Researcher: The target is an archaeal SUF system NifU family Fe-S cluster assembly protein: MSEQDQLTEEQEIYKENIIDHYKNPHNKCKLKNSTHTEKGINPMCGDHIVIYLHVTNDTITDVSFEGDGCAISQASISLLTDAIKGKKVTDALKLTESDIYELLGIPISHTRRKCALLSLTTLKKALE

The starting design is a 65-residue minibinder: QKLKDMSDEELDEFIDKFFQGNYPEAVKNGVPEEDAEEFDLFQLNYPLASKEELKKLFKEWVKSR

The two are predicted to dock like this:
């Protein structure tokens, strides 16, 4: 075990935030008046989400999700929905993989990349 | 079957199934959902650990609690 495999104090705070968003997700519900709905599936592991958006005048005025999966995938969508509520569609479309990793705040290995990014790929499909 | 009652070989098999992206698959194969969730959350402590490092760490953690 190398030193690089242990979380820093700051990363421990981010880990606790991931656990909190997994156990107490933000915006996890159906959205009755959604203008955009998109399902995302990670076919290799069974993680799945549905994103609901209400867009008015190019602004994401409301956002919610449903889903099930690993902690990283569920915390990722919970954090992403907080980050995009009230944002312009054009700004949401500019989000990158790095932005998702920054929301999570802990290192994401190559093998967990699909878990982390399911939220972003689904959002971008919903806005296409 | 409880994680603490699993042999080292059973824990290795459990982890191998999980690394195939099979969190739901482990539950389908009779592992209680709380055990699969426990391993999923455990991994957050060692986000860059190799599969073999995780096997060692998880087995030690299971036996110690």

Where do they meet?

Modeller: Mainly along the binder's third helix. Its E37 and L41 meet target Y22, its D40 reaches target C70, A71 and R112, and its L44 lies against target K15, I18, I19 and I72. Binder P47 and L48, in the following loop, rest on the target loop around P107. All structures and binding effects here are computed, with no measurements behind them.

Researcher: Take that design as the template, replaced whenever a variant outranks it. What happens with E37F and Y46F?

Modeller: That variant ranks worse. In helix 3, binder F37 touches target Y22 and K23 but cannot make the glutamate's hydrogen bond to Y22. Loop residue F46 trades a faint contact with target D5 for one with M1. The lost bond may outweigh the added packing, though neither substitution is isolated.

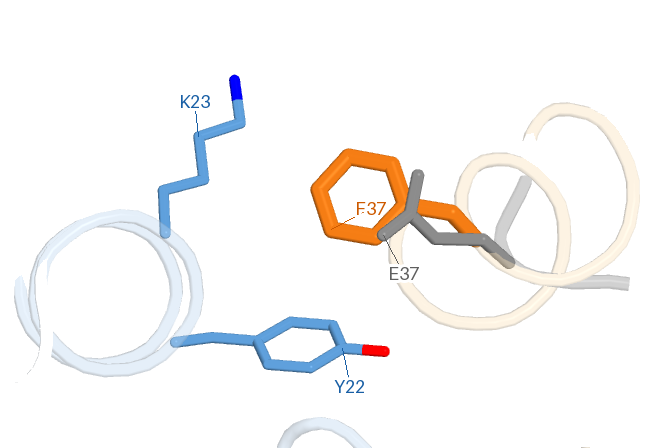
Binder E37F near target Y22 and K23, with the old side chain gray, the new one orange and target residues blue. Here and below, any dashes link polar atoms that lie close in one sampled model; some don't hold up in repeat predictions, and the text doesn't count them.

Researcher: And Y46R with L57K?

Modeller: It ranks far worse. Binder R46 only grazes target D5, as the tyrosine did, while K57 in helix 4 gains a contact with target M1. Binder L44 loses touch with target I19. Replacing a leucine with a charge could disturb the binder's own packing, but that is conjecture.

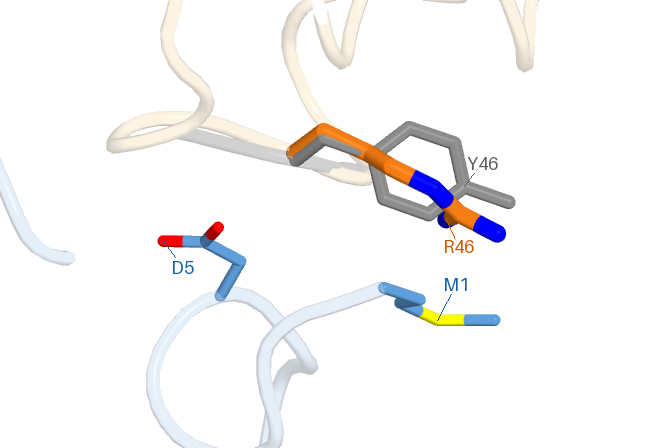
Binder Y46R with target M1 and D5.

Researcher: How about E37H and L41G, both in helix 3?

Modeller: Far worse, with no reliable placement on the target. Both original side chains engaged target Y22. Glycine removes the leucine's nonpolar surface and tends to loosen helices, and histidine may not reproduce the glutamate's hydrogen bond.

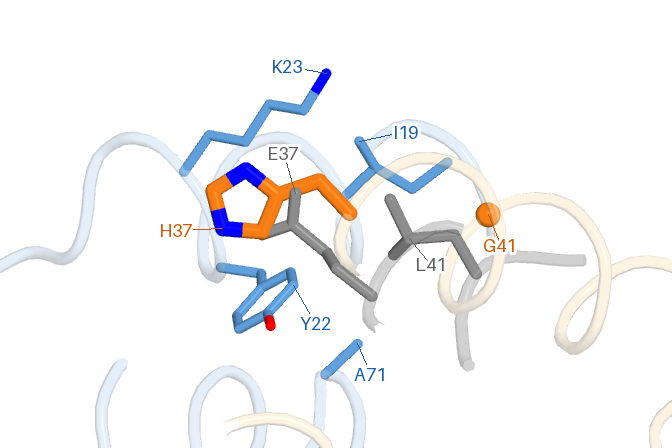
Binder E37H and L41G with target I19, Y22, K23 and A71.

Researcher: What do L41I, L44V and Y46N do?

Modeller: Together they rank far worse. Binder I41 keeps target Y22 and adds I19, but the shorter V44 no longer reaches target K15, and N46 has no lasting contact. Binder P47 and L48 also lose target P107 and S109, respectively. Isoleucine and valine branch close to the backbone and suit helices less than leucine, so the fit may shift despite their similar chemistry.

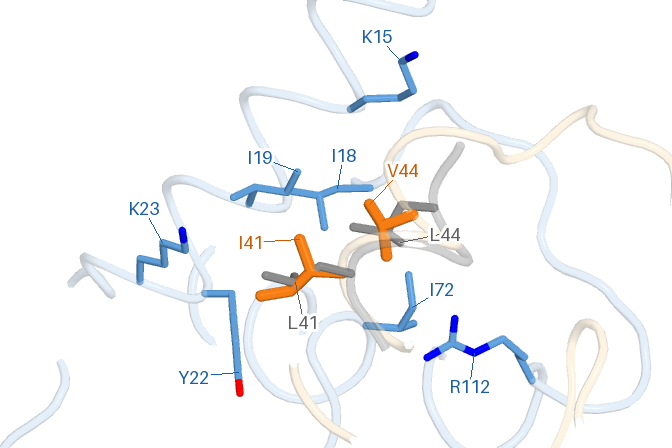
Binder L44V and L41I with target residues including K15, I18, I19, Y22 and I72.

Researcher: D40E with A49V?

Modeller: The pair ranks worse. Binder E40 keeps the aspartate's hydrogen bond to the backbone of target A71 and its salt bridge with R112, and loop residue V49 sits more closely against target D5. However, binder E37 loses its hydrogen bond to target Y22. Perhaps the longer acid nudges helix 3, although the valine could also be responsible.

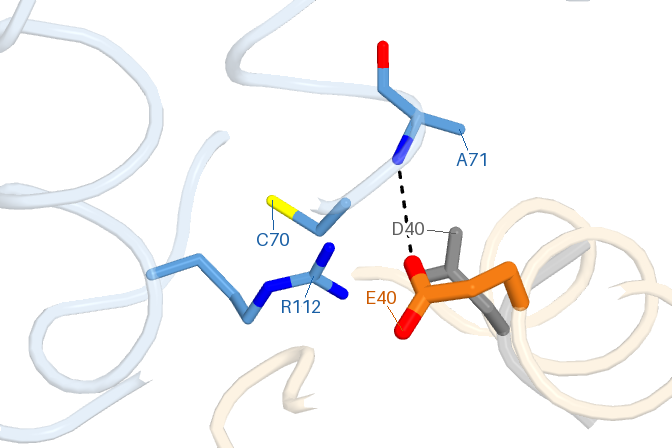
Binder D40E with target C70, A71 and R112.

Researcher: What about F18I alone, in helix 1?

Modeller: It ranks better and becomes the template. Neither side chain makes sustained contact with the target, so the interface does not explain the gain. An effect on the binder's own packing is possible.

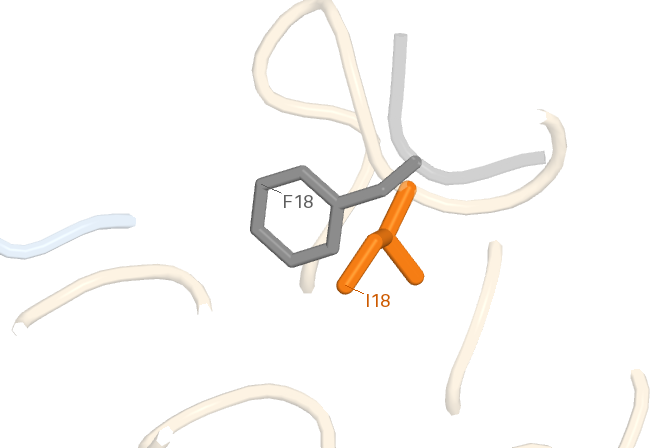
Binder F18I, with no target residue close enough to draw.

Researcher: And P24M, in helix 2?

Modeller: The ranking is about the same, so proline stays. It lay against target G46 and G69, whereas methionine reaches target D68, and binder Y23 loses its contact with target C70. The old and new contacts may roughly balance.

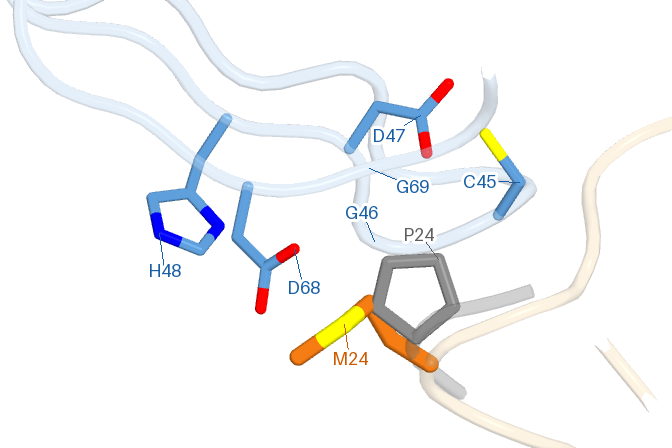
Binder P24M with target residues including G46, D68 and G69.

Researcher: How does N29K fare, further along that helix?

Modeller: It ranks worse. Neither residue engages the target consistently. The substitution adds a positive charge, but the contacts offer no reason for the drop.

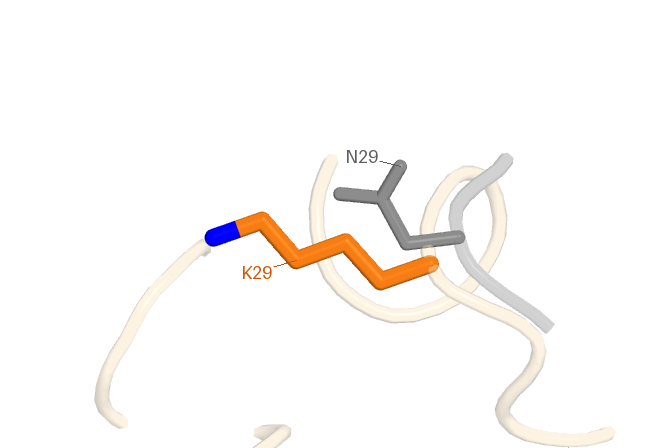
Binder N29K, with no target residue near enough to show.

Researcher: Suppose P24E, L41M and P47A come together.

Modeller: That ranks far worse, and the complex is no longer predicted with confidence. Separate patches change at once: binder P24 met target G46 and G69, L41 met target Y22, and P47 met target L7 and P107. Losing rigid proline rings could cost both shape and packing, but the blame cannot be divided.

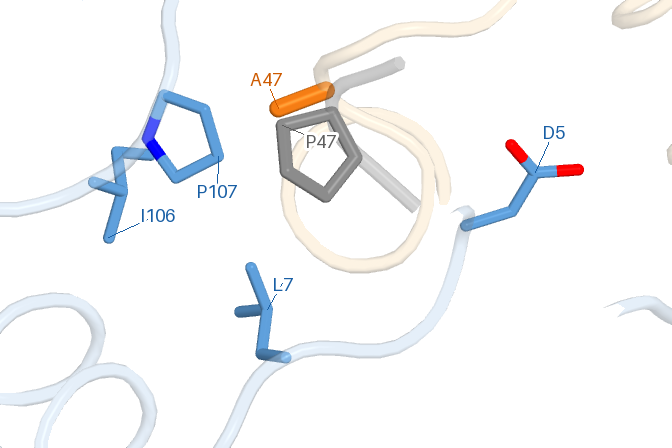
Binder P47A with target D5, L7, I106 and P107.

Researcher: What about Q20N, E33K and Q43R?

Modeller: This variant ranks better, and all three enter the template. Loop residue N20 brushes target M44 and C45, where glutamine brushed C45 and C115. In helix 3, K33 comes just within reach of target D68, and swapping an acid for a base there plausibly helps. Binder R43 replaces a hydrogen bond to target R112 with packing against it. Arginines can stack despite their like charges, but no single substitution can be credited.

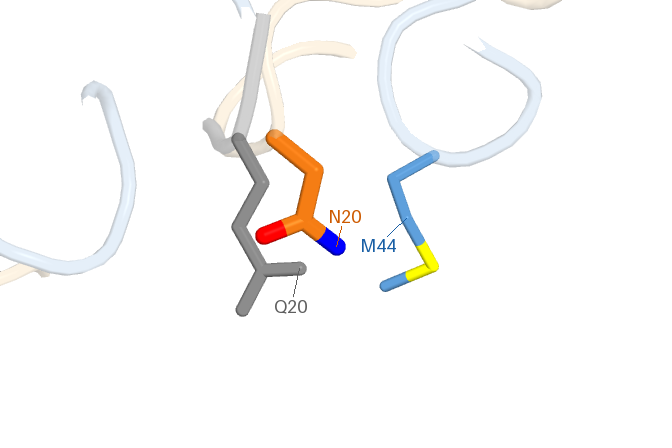
Binder Q20N beside target M44.

Researcher: Y23R and Y46W, both in loops?

Modeller: They leave the ranking essentially unchanged and are not kept. Binder R23 exchanges the tyrosine's packing against target G69 and C70 for a hydrogen bond to the G69 backbone. W46 lies along target Q4, D5 and Q6 instead of M1. Different contacts here seem to serve about equally well.

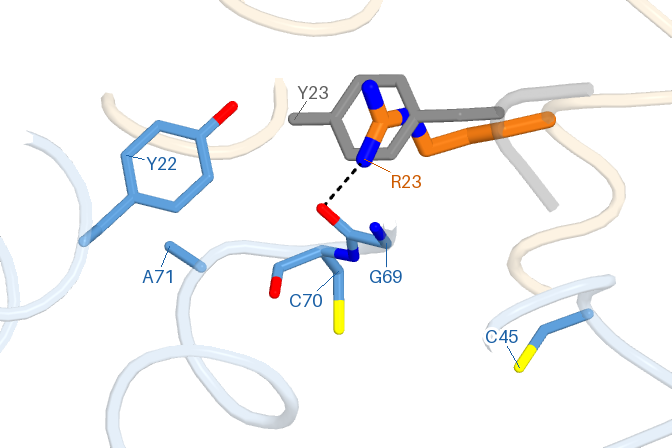
Binder Y23R with target Y22, C45, G69, C70 and A71.

Researcher: And D40E, L44A and Y46L?

Modeller: The result ranks far worse, with no dependable binding arrangement. Alanine is too small to span target K15, I18, I19 and I72 as binder L44 did. D40E appeared earlier in a variant that stayed docked, which makes L44A a natural suspect, though Y46L also removes the tyrosine that touched target M1.

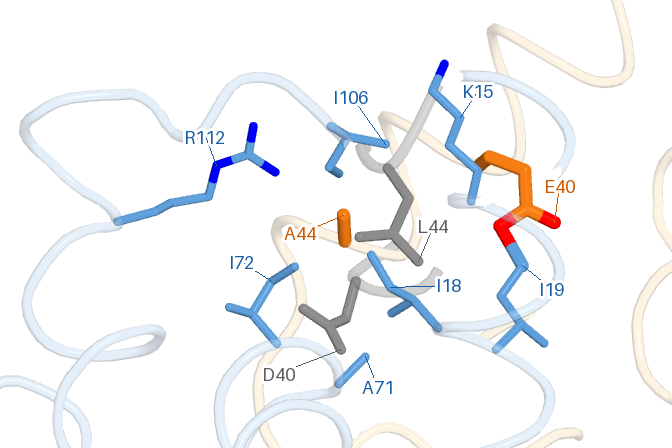
Binder L44A and D40E with target residues including I18, I19, A71, I72 and R112.

Researcher: What comes of D40R with R43K?

Modeller: Far worse, and the binder's position becomes uncertain. R43K keeps its charge, but D40R reverses one. Arginine cannot replace the aspartate as an acceptor for the backbone NH of target A71, and it would face target R112 with a like charge. That probably accounts for much of the loss.

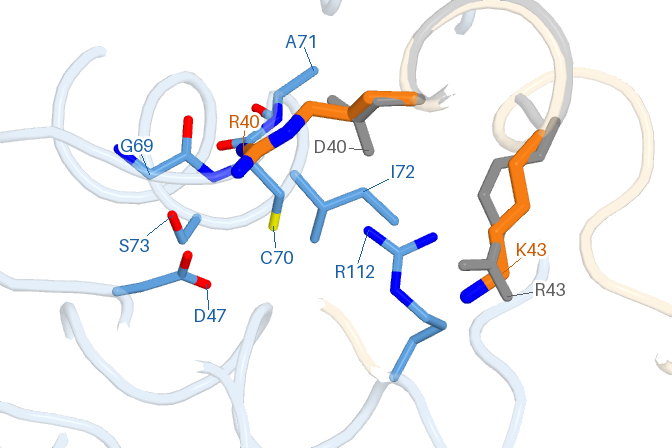
Binder D40R and R43K, laid onto the template's pose, with target residues including C70, A71 and R112.

Researcher: How about K33T and P47S?

Modeller: They rank worse. Binder T33 gives up the lysine's slight contact with target D68. S47 hydrogen-bonds to the backbone of target P107, but loses the proline's packing against L7 and P107. Binder N22 also gains a bond to the backbone of target C45, so new hydrogen bonds apparently do not make up for what is removed.

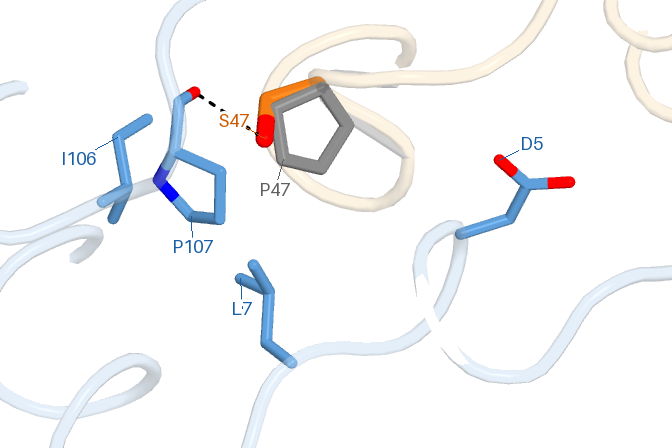
Binder P47S with target D5, L7, I106 and P107.

Researcher: N22S together with D40L?

Modeller: That combination ranks far worse. Loop residue S22 stays against target C45, with a hydrogen bond to the M44 backbone in place of one to C45. Binder L40 still touches target C70 but loses both the A71 hydrogen bond and the R112 salt bridge, and binder L44 slips off target I18. New contacts with target T111 do not compensate. Leucine resembles aspartate in shape, so the missing carboxylate is the likely cause.

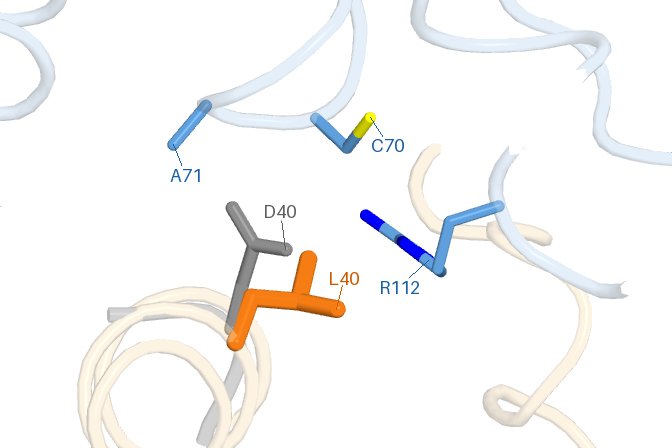
Binder D40L with target C70, A71 and R112.

Researcher: What does L44Q do by itself?

Modeller: It ranks far worse, and no convincing docked structure emerges. Glutamine is roughly as large as leucine, but would bring a polar amide against target I18, I19 and I72. This isolates the position, and suggests that the patch needs nonpolar surface as well as bulk.

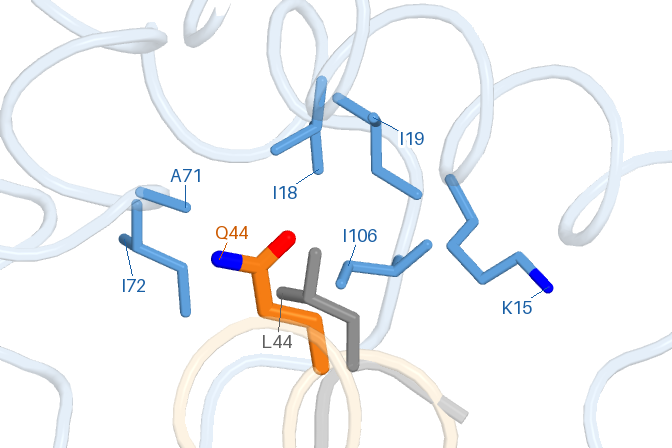
Binder L44Q, laid onto the template's pose, with target residues including K15, I18, I19 and I72.

Researcher: And E25Y, in helix 2?

Modeller: It ranks about level with the template, so glutamate remains. The tyrosine settles against target M44, C45 and G46, where glutamate had no persistent contact. Covering more of this loop brings no evident benefit here.

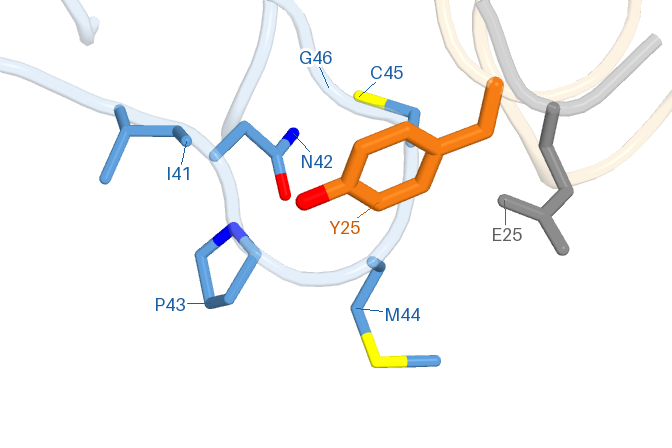
Binder E25Y with target residues including M44, C45 and G46.

Researcher: What about F19Y and N22G, in the loop before that helix?

Modeller: The variant ranks better, and both are kept. Binder Y19 only skims target T111, as phenylalanine did. G22 gives up the asparagine's backbone hydrogen bond and close contact with target C45, but binder E25 takes over both, and binder P24 gains target D47. Glycine's flexibility may let the loop reseat, although a contribution from the tyrosine cannot be excluded.

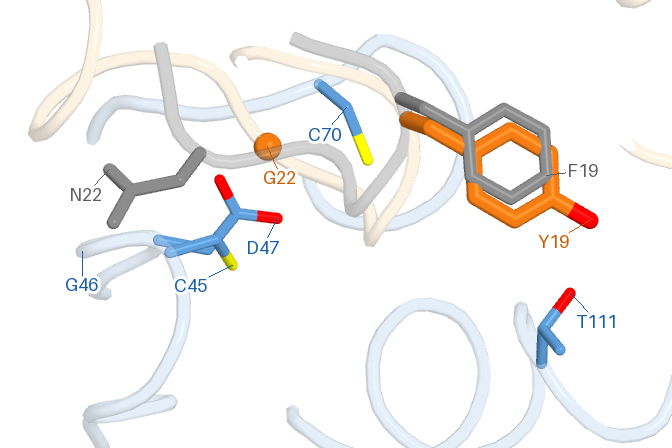
Binder N22G and F19Y with target C45, G46, D47, C70 and T111.

Researcher: Which design is best overall?

Modeller: The one carrying F18I, F19Y, Q20N, N22G, E33K and Q43R: QKLKDMSDEELDEFIDKIYNGGYPEAVKNGVPKEDAEEFDLFRLNYPLASKEELKKLFKEWVKSR

It ranks far better than the starting design, and its interface is predicted with confidence. In this complex, binder K33 forms a salt bridge with target D68.

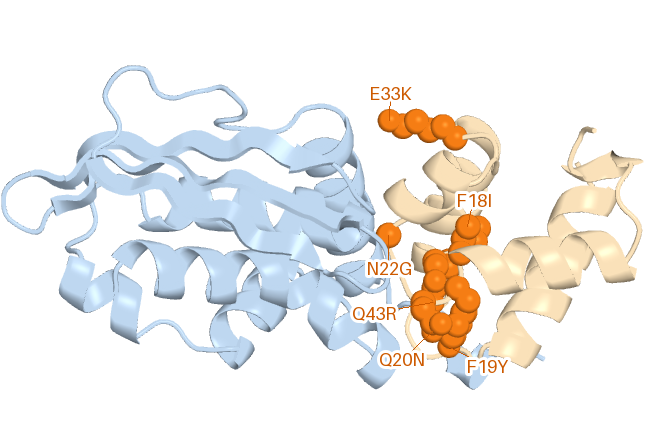
The final complex, with the target pale blue, the binder pale orange and side chains that differ from the start as orange spheres.

Researcher: So what does this target want from a binder?

Modeller: The predictions favor a helix with leucine at binder position 44, against target I18, I19 and I72, and aspartate at 40, pairing with target R112 and the A71 backbone. They also favor keeping binder E37 and L41 on target Y22, N45 hydrogen-bonded to target K15, and P47 and L48 against the target's P107 loop, though these positions are never varied alone.

Around that core, the best design has lysine at binder position 33 facing target D68, arginine at 43 against target R112, and glycine at 22 in the loop approaching target C45. Each arrives with other substitutions, so its own value is uncertain.

The predictions argue against a smaller or polar residue at binder position 44, a nonpolar or positive one at 40, and giving up established polar bonds just to add surface contact.